Interviewer: The target is a single-stranded DNA-binding protein from Bacteroidota, with this sequence: MRGMNRVMLVGNLGKDPEVKILGDGISVARIQLATTEVFRDKDGTAKADTQWHTVIFWRGLAELAGKYLRKGSLVYVEGKMRYRKYEDKEGVMRYVAEVMANHLLMLDKRMSESKVDDSVEELLPF

The starting nanobody, numbered sequentially along its chain, is: QVQLVESGGGLVQVGGSLRLSCVVSGSVDYIFGAGWYRQAPGKRREMVADIYEGGDTKYAGSVKGRFTISRDNAKKTSYLQMNNVKPEDTGVYYCRLYSWDDYWGQGTQVTVSS

Predicted structure:
Amino acid sequence: MRGMNRVMLVGNLGKDPEVKILGDGISVARIQLATTEVFRDKDGTAKADTQWHTVIFWRGLAELAGKYLRKGSLVYVEGKMRYRKYEDKEGVMRYVAEVMANHLLMLDKRMSESKVDDSVEELLPF
Amino acid sequence: QVQLVESGGGLVQVGGSLRLSCVVSGSVDYIFGAGWYRQAPGKRREMVADIYEGGDTKYAGSVKGRFTISRDNAKKTSYLQMNNVKPEDTGVYYCRLYSWDDYWGQGTQVTVSS
């Protein structure tokens, strides 16, 4: 192994996942994930620093994200940071950073308790 | 504005080979992959081959082992190598770009002559 590229995030979705189904039924999903850190400024006042992350899911994880995640869902995601650039329609170069997820854990209890049995296994993989 | 331009179509003899190209121009947010579809007269457009980010490929059963899809990311180009062509391969071939929006080329005619 010639290096490590790993990102781990816990946060809330800012909106419902965007889901796309490709040829032959392969799913891709995109979420916007907010992570918030609380600290005190020099006056002792509590402040919050919120960062937004774009997370991409493929295949089975994309299906799970589309099926179970909604705006406000609390999740743990783990994956690799990926950087890319593209020119937008106005000719401006855009630089983006995305987490290519390979692990998803749902941390809230939005599911009804009658569906918890299947969801419990998805919440345990630590 | 995104445009997909196919080239390389034409007349080919049964058993012969042909290589199709699809060049992407314009601004695309994210490219999940590329594909080739085909449509024979009076029939529905069908998937021929897909290639996804990371290099995974899928093929229609009727072309598996004969056709190969590939990409050159630097040139923003996908290719369909068609070998050992058969009369049933005749049709209009469309390239497709998989993104958050769907993009299609205008199509290129492939005619297999006996």

All structures and binding outcomes here are computed predictions, not measurements.

The first round makes the binder mutation S99R. What happens?

Designer: S99, in CDR3, only grazes target K20. Arginine is predicted to weaken binding, so the starting design remains the parent, the design that receives the next mutation. The variant has no reliable modelled pose, so contacts cannot explain the loss.

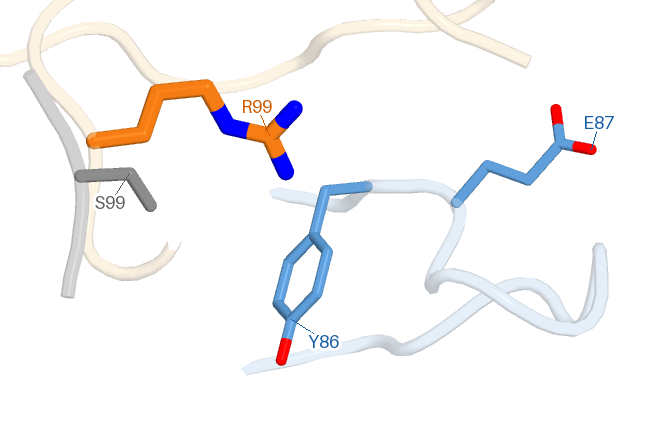
S99R is shown with target Y86 and E87, with the old side chain in gray, the new one in orange and target residues in blue. Throughout, dashed lines are the polar contacts of just the one model drawn; a bond that most other predictions lack is treated as absent in the text.

Interviewer: What about K58A, in CDR2?

Designer: K58 rests against target D24 and forms a salt bridge with it. Alanine is computed to be favorable and is carried forward. A58 still touches D24, binder M47 now meets it too, and binder D50 gains hydrogen bonds to the backbone of target G23 and D24. Removing the long side chain may let this target loop settle closer, outweighing the lost salt bridge.

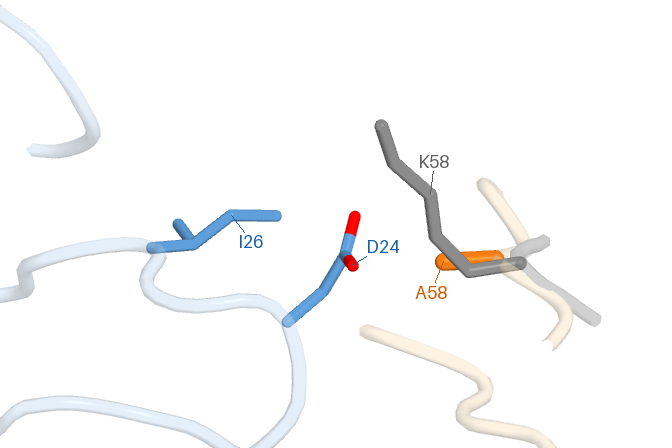
K58A is shown with target D24 and I26.

Interviewer: How does D101E fare?

Designer: D101, in CDR3, makes only glancing contact with target K20. The mutation is predicted to be neutral and is not kept. Glutamate brushes K20 just as lightly, so the same charge on a longer arm seems to add little.

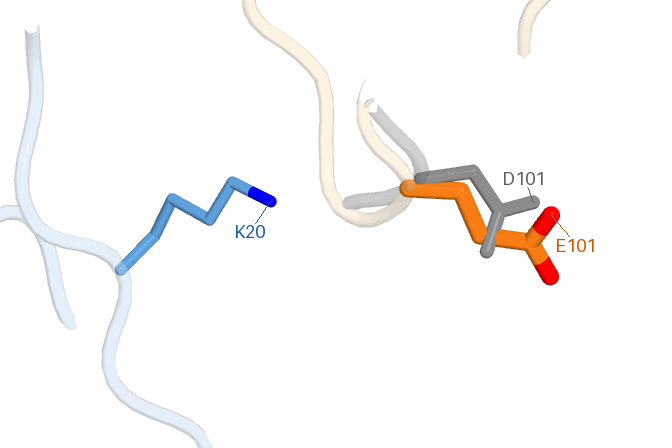
D101E appears beside target K20.

Interviewer: And D29Y, in CDR1?

Designer: In the parent, the backbone of D29 hydrogen-bonds to target R84. Tyrosine leaves predicted binding about the same, and aspartate stays. The ring lies against target Y86 and V96, but the hydrogen bond is gone, which suggests an even trade.

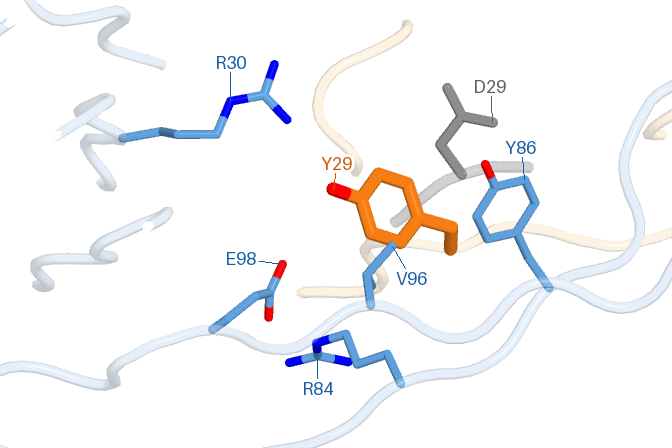
D29Y is shown with target R30, R84, Y86, V96 and E98.

Interviewer: What does F32P do?

Designer: F32, in CDR1, sits on a hydrophobic patch made of target L22, V28 and W58. Proline is predicted to be strongly deleterious, so the parent stands. No dependable pose emerges. Losing the aromatic ring probably uncovers the patch, and proline may also distort the binder's loop.

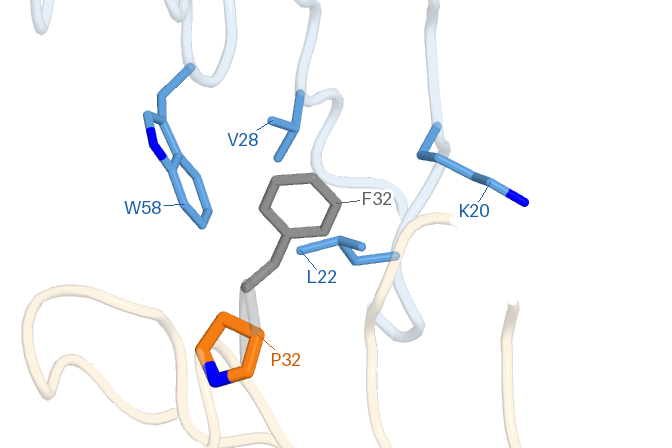
The F32P variant is laid onto the parent's pose, with target K20, L22, V28 and W58.

Interviewer: And D56P, in CDR2?

Designer: D56 forms a salt bridge with target R59. The variant is a poorer predicted binder and is set aside. Proline hardly reaches R59, and binder E53 loses its contact with target W58. The missing charge pair is the likely cost, perhaps along with a change in loop shape.

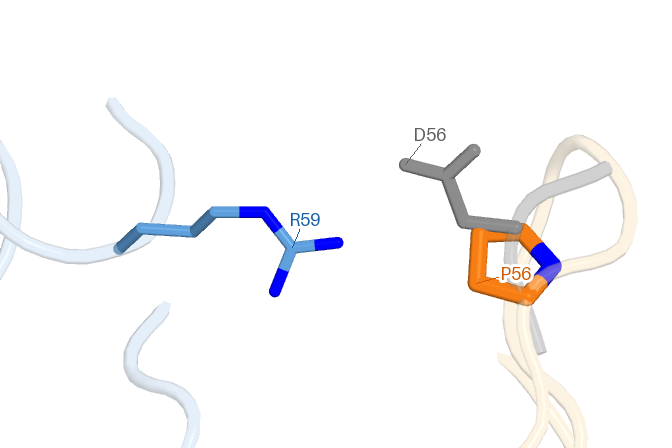
D56P appears beside target R59.

Interviewer: What comes of S99N?

Designer: The serine has just its faint contact with target K20. Asparagine is predicted to be harmless but brings no gain, so the parent is unchanged. It skims K20 in the same way, suggesting that another small polar residue fits here without contributing much.

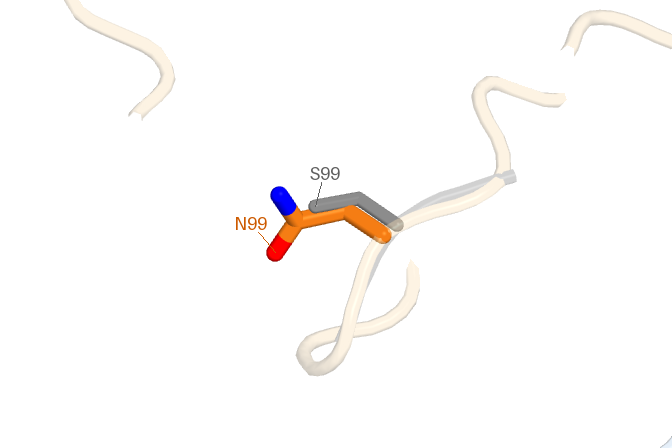
S99N is shown with no target residue near enough to be drawn.

Interviewer: The next round is W100M, in CDR3. How does it go?

Designer: W100 spreads over target E18, K20, A29 and R30, and its backbone hydrogen-bonds to K20. Methionine is computed to be unfavorable and is dropped. Only the contacts with E18 and R30 survive. A thin, flexible chain probably cannot cover these strands as the broad indole ring does.

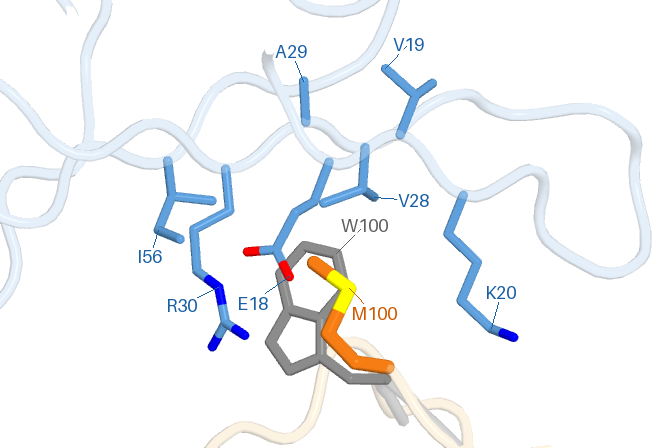
W100M is shown with target residues including E18, K20, A29 and R30.

Interviewer: What about D29E?

Designer: D29 offers only its backbone hydrogen bond to target R84. Glutamate is predicted to strengthen binding, and it joins K58A in the parent. E29 keeps that bond, forms a salt bridge with target R30 and leans on target Y86. The extra methylene plausibly brings the acid within better reach of the arginine, giving a charge pair that tyrosine cannot supply.

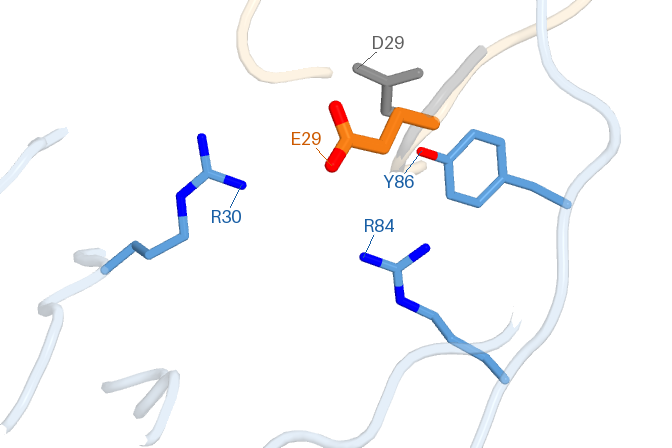
D29E appears with target R30, R84 and Y86.

Interviewer: How does F32Y compare with that parent?

Designer: F32 covers target L22, V28 and W58. Tyrosine gives a far poorer predicted binder, so phenylalanine stays. The new ring still meets V28 and W58 but loses L22. The added hydroxyl may have no room or no polar partner on this patch, pushing the ring out of place.

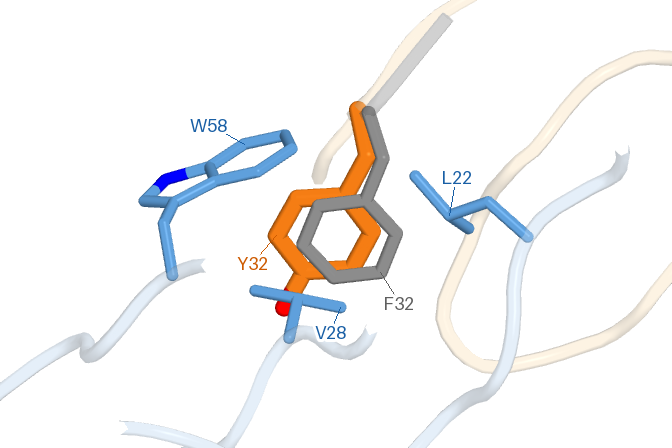
F32Y is shown with target L22, V28 and W58.

Interviewer: And A58K, which puts the original lysine back?

Designer: A58 touches target D24. The reversal is predicted to be harmful, and alanine is retained. The salt bridge with D24 returns, but binder M47 loses that residue and binder D50 loses its bonds to the backbone of target G23 and D24. This mirrors the earlier round and supports the idea that the loop's fit matters more than this charge pair.

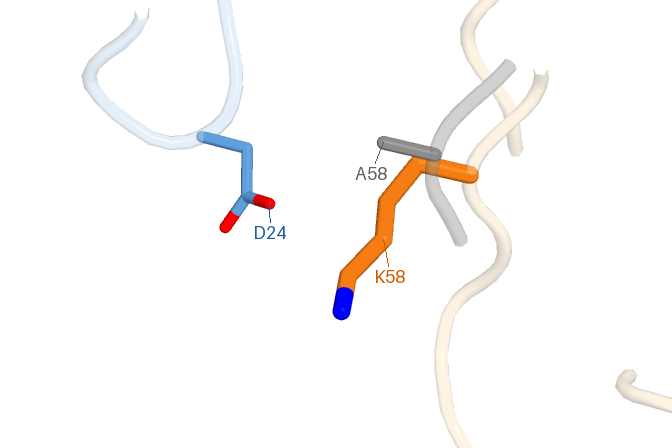
A58K appears beside target D24.

Interviewer: What happens with Y52W, in CDR2?

Designer: Y52 lies against target L22, I26 and W58. Tryptophan is predicted to weaken binding and is not adopted. It touches target L22, G23 and I26 but leaves W58. Binder M47 and D50 lose their hold on the target loop, and D50 ends up near the like charge of target D24. The larger ring seems to disturb the arrangement that A58 allows.

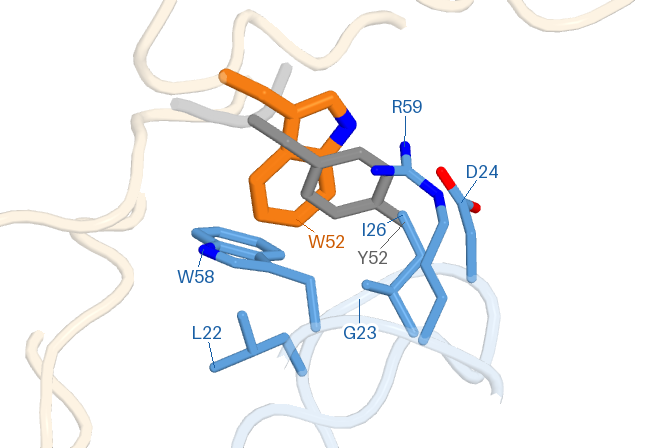
Y52W is shown with target L22, G23, D24, I26, W58 and R59.

Interviewer: How about W100N?

Designer: In this parent, W100 spans target E18, V19, K20, A29 and R30. Asparagine is predicted to be deleterious, so the parent holds. It hydrogen-bonds to target R30 and, through its backbone, to K20, but the broad packing vanishes. Binder S99 gains a backbone bond to K20, while binder Y30 loses its bond to target R82 and binder E53 nears the like-charged target E98. The new hydrogen bonds apparently cannot repay these costs.

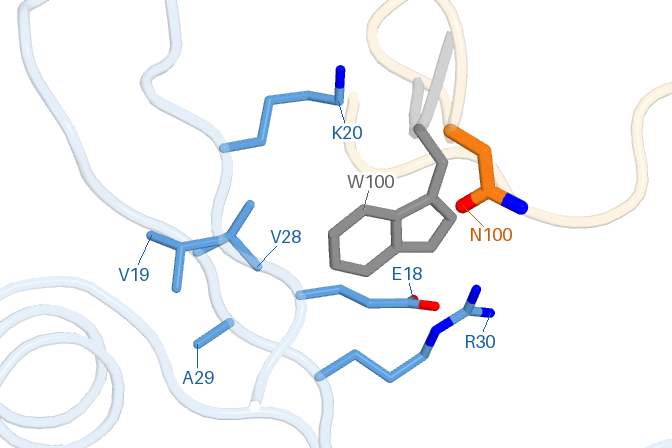
W100N appears with target E18, V19, K20, V28, A29 and R30.

Interviewer: What does S27W do in CDR1?

Designer: S27 hydrogen-bonds to the backbone of target E87 and touches D88. The mutation is computed to be unfavorable, and serine stays. Tryptophan rests on target Y86, D88 and K89, but the hydrogen bond disappears and binder E29 loses contact with Y86. Bulk seems a poor substitute for a well-placed hydroxyl here.

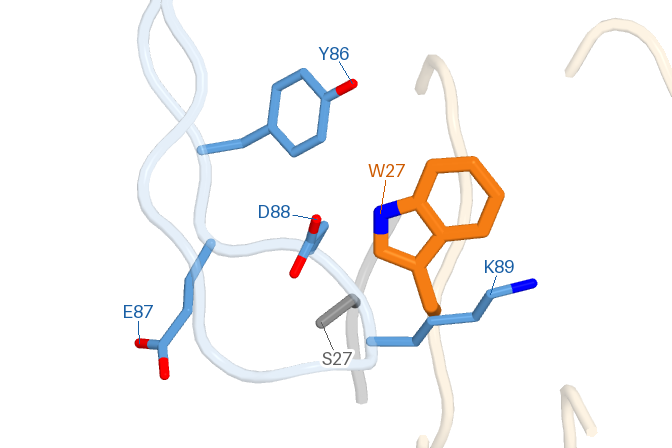
S27W is shown with target Y86, E87, D88 and K89.

Interviewer: And F32I?

Designer: F32 still sits on target L22, V28 and W58. Isoleucine is predicted to be neutral and is not carried forward. It holds L22 and W58 and exchanges V28 for target K20. Binder S99 gains a backbone bond to K20, while binder Y30, D50 and Y98 give up contacts with target E98, D24 and G23, respectively. Set beside proline and tyrosine, this suggests that the position needs a sizeable, fully nonpolar side chain, which need not be aromatic.

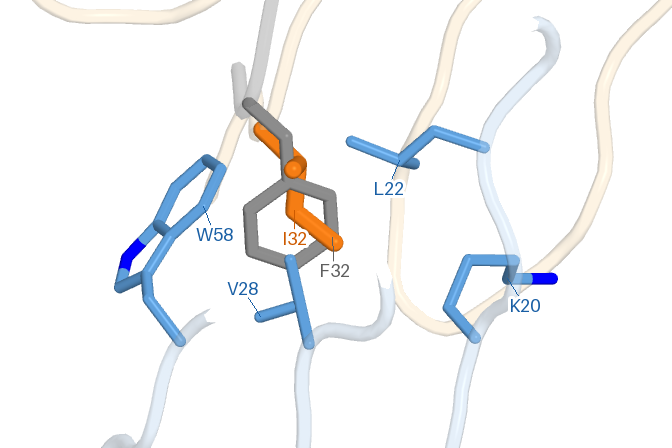
F32I appears with target K20, L22, V28 and W58.

Interviewer: What is the result for S99Y?

Designer: S99 remains at the fringe of target K20. Tyrosine is predicted to weaken binding greatly and is discarded. The pose is too uncertain to read contacts from. Since arginine also hurts and asparagine is tolerated, the position may simply lack room for a large side chain.

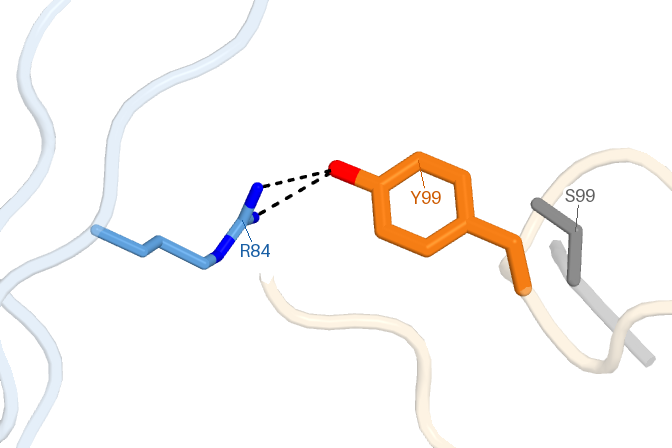
S99Y is shown with target R84.

Interviewer: How does W100Y turn out?

Designer: W100 covers target E18, V19, K20, A29 and R30. Tyrosine is computed to be highly unfavorable, so tryptophan remains. Y100 hydrogen-bonds to target R30 and, by its backbone, to K20, but packs against R30 alone, while binder E53 picks up target R82. Lost coverage is the likely problem for every replacement tried here, though the contacts do not explain why tyrosine costs more than asparagine.

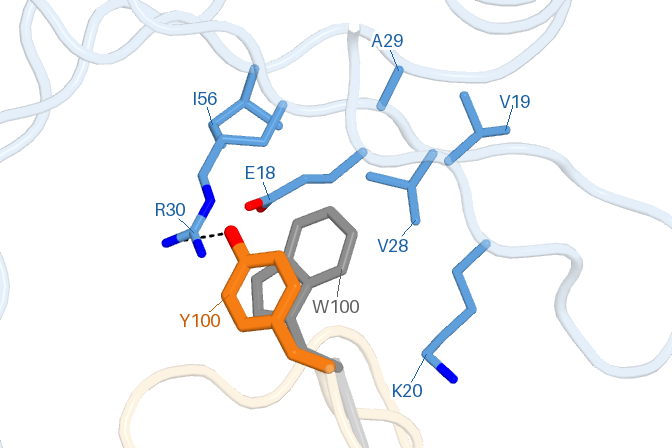
W100Y appears with target residues including E18, V19, K20, A29 and R30.

Interviewer: What about Y30R, in the binder's CDR1?

Designer: Y30 contacts target I56, R84 and E98 and hydrogen-bonds to target R82. Arginine gives a far better predicted binder, which becomes the parent. Binder R30 still lies against R84 and E98 and now forms a salt bridge with E98, while binder E29 gains one with R84. This network of alternating charges probably outweighs the new arginine's closeness to positive R84 and the loss of binder D50's bond to target G23.

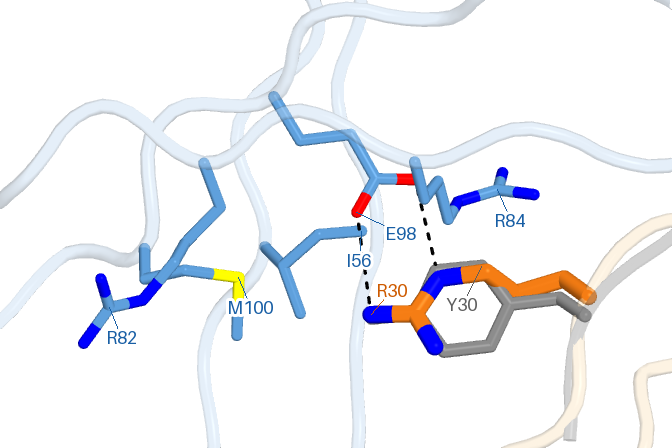
Y30R is shown with target I56, R82, R84, E98 and M100.

Interviewer: And Y52K?

Designer: Y52 rests on target L22, I26 and W58 and here also hydrogen-bonds to the backbone of target D24. Lysine is predicted to be harmful, so tyrosine is kept. K52 forms a salt bridge with D24 and still touches W58, but lets go of L22 and I26. A probably exposed charge pair seems worth less than that hydrophobic cover.

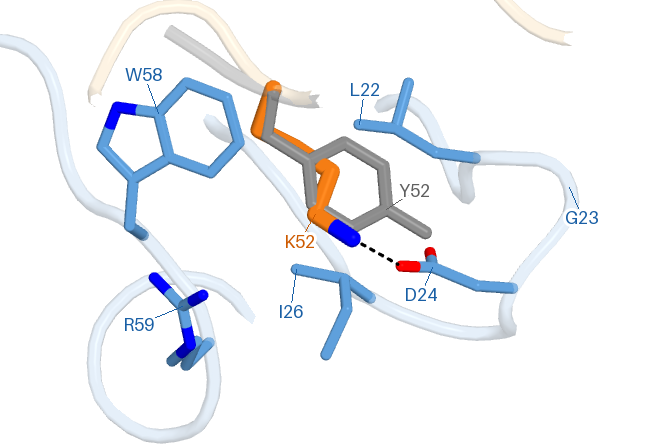
Y52K appears with target L22, G23, D24, I26, W58 and R59.

Interviewer: Which design comes out best overall?

Designer: The one carrying D29E, Y30R and K58A. It is a far better predicted binder than the starting design, and its interface is modelled with confidence. Its sequence is: QVQLVESGGGLVQVGGSLRLSCVVSGSVERIFGAGWYRQAPGKRREMVADIYEGGDTAYAGSVKGRFTISRDNAKKTSYLQMNNVKPEDTGVYYCRLYSWDDYWGQGTQVTVSS

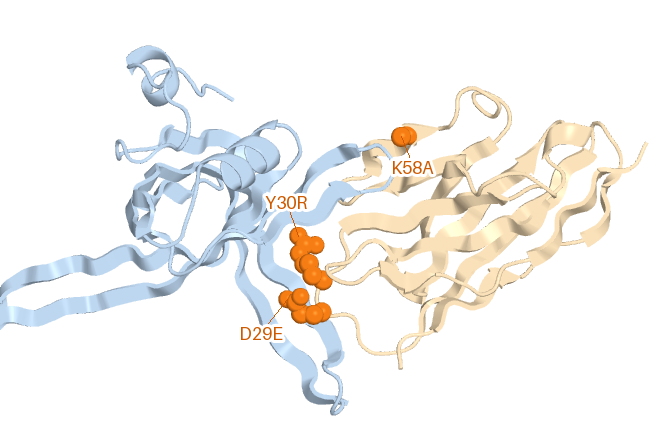
The whole final complex is shown with the target in pale blue, the binder in pale orange and the side chains changed by D29E, Y30R and K58A as orange spheres.

Interviewer: So what does this target want from a binder?

Designer: The predictions favor a well-covered nonpolar center with matched charges around it. Binder position 32 needs a sizeable nonpolar side chain, phenylalanine or isoleucine, against target L22 and W58, with binder Y52 extending the cover to target I26. At binder position 100, tryptophan spans the strands bearing target K20 and R30 as no tested replacement does.

Around that center, they favor glutamate at binder position 29 to reach target R30 and R84, arginine at 30 to pair with target E98, and aspartate at 56 to pair with target R59. Small residues suit the other sites: serine at binder position 27 for hydrogen bonding to the target backbone, alanine at 58 beside the target's D24 loop, and serine or asparagine at 99.

They disfavor proline at binder positions 32 and 56, tyrosine at 32, tryptophan at 27 or 52, and large side chains at 99. They also disfavor lysine at 52 or 58, where a salt bridge to target D24 comes at the expense of packing and hydrogen bonds to the target backbone.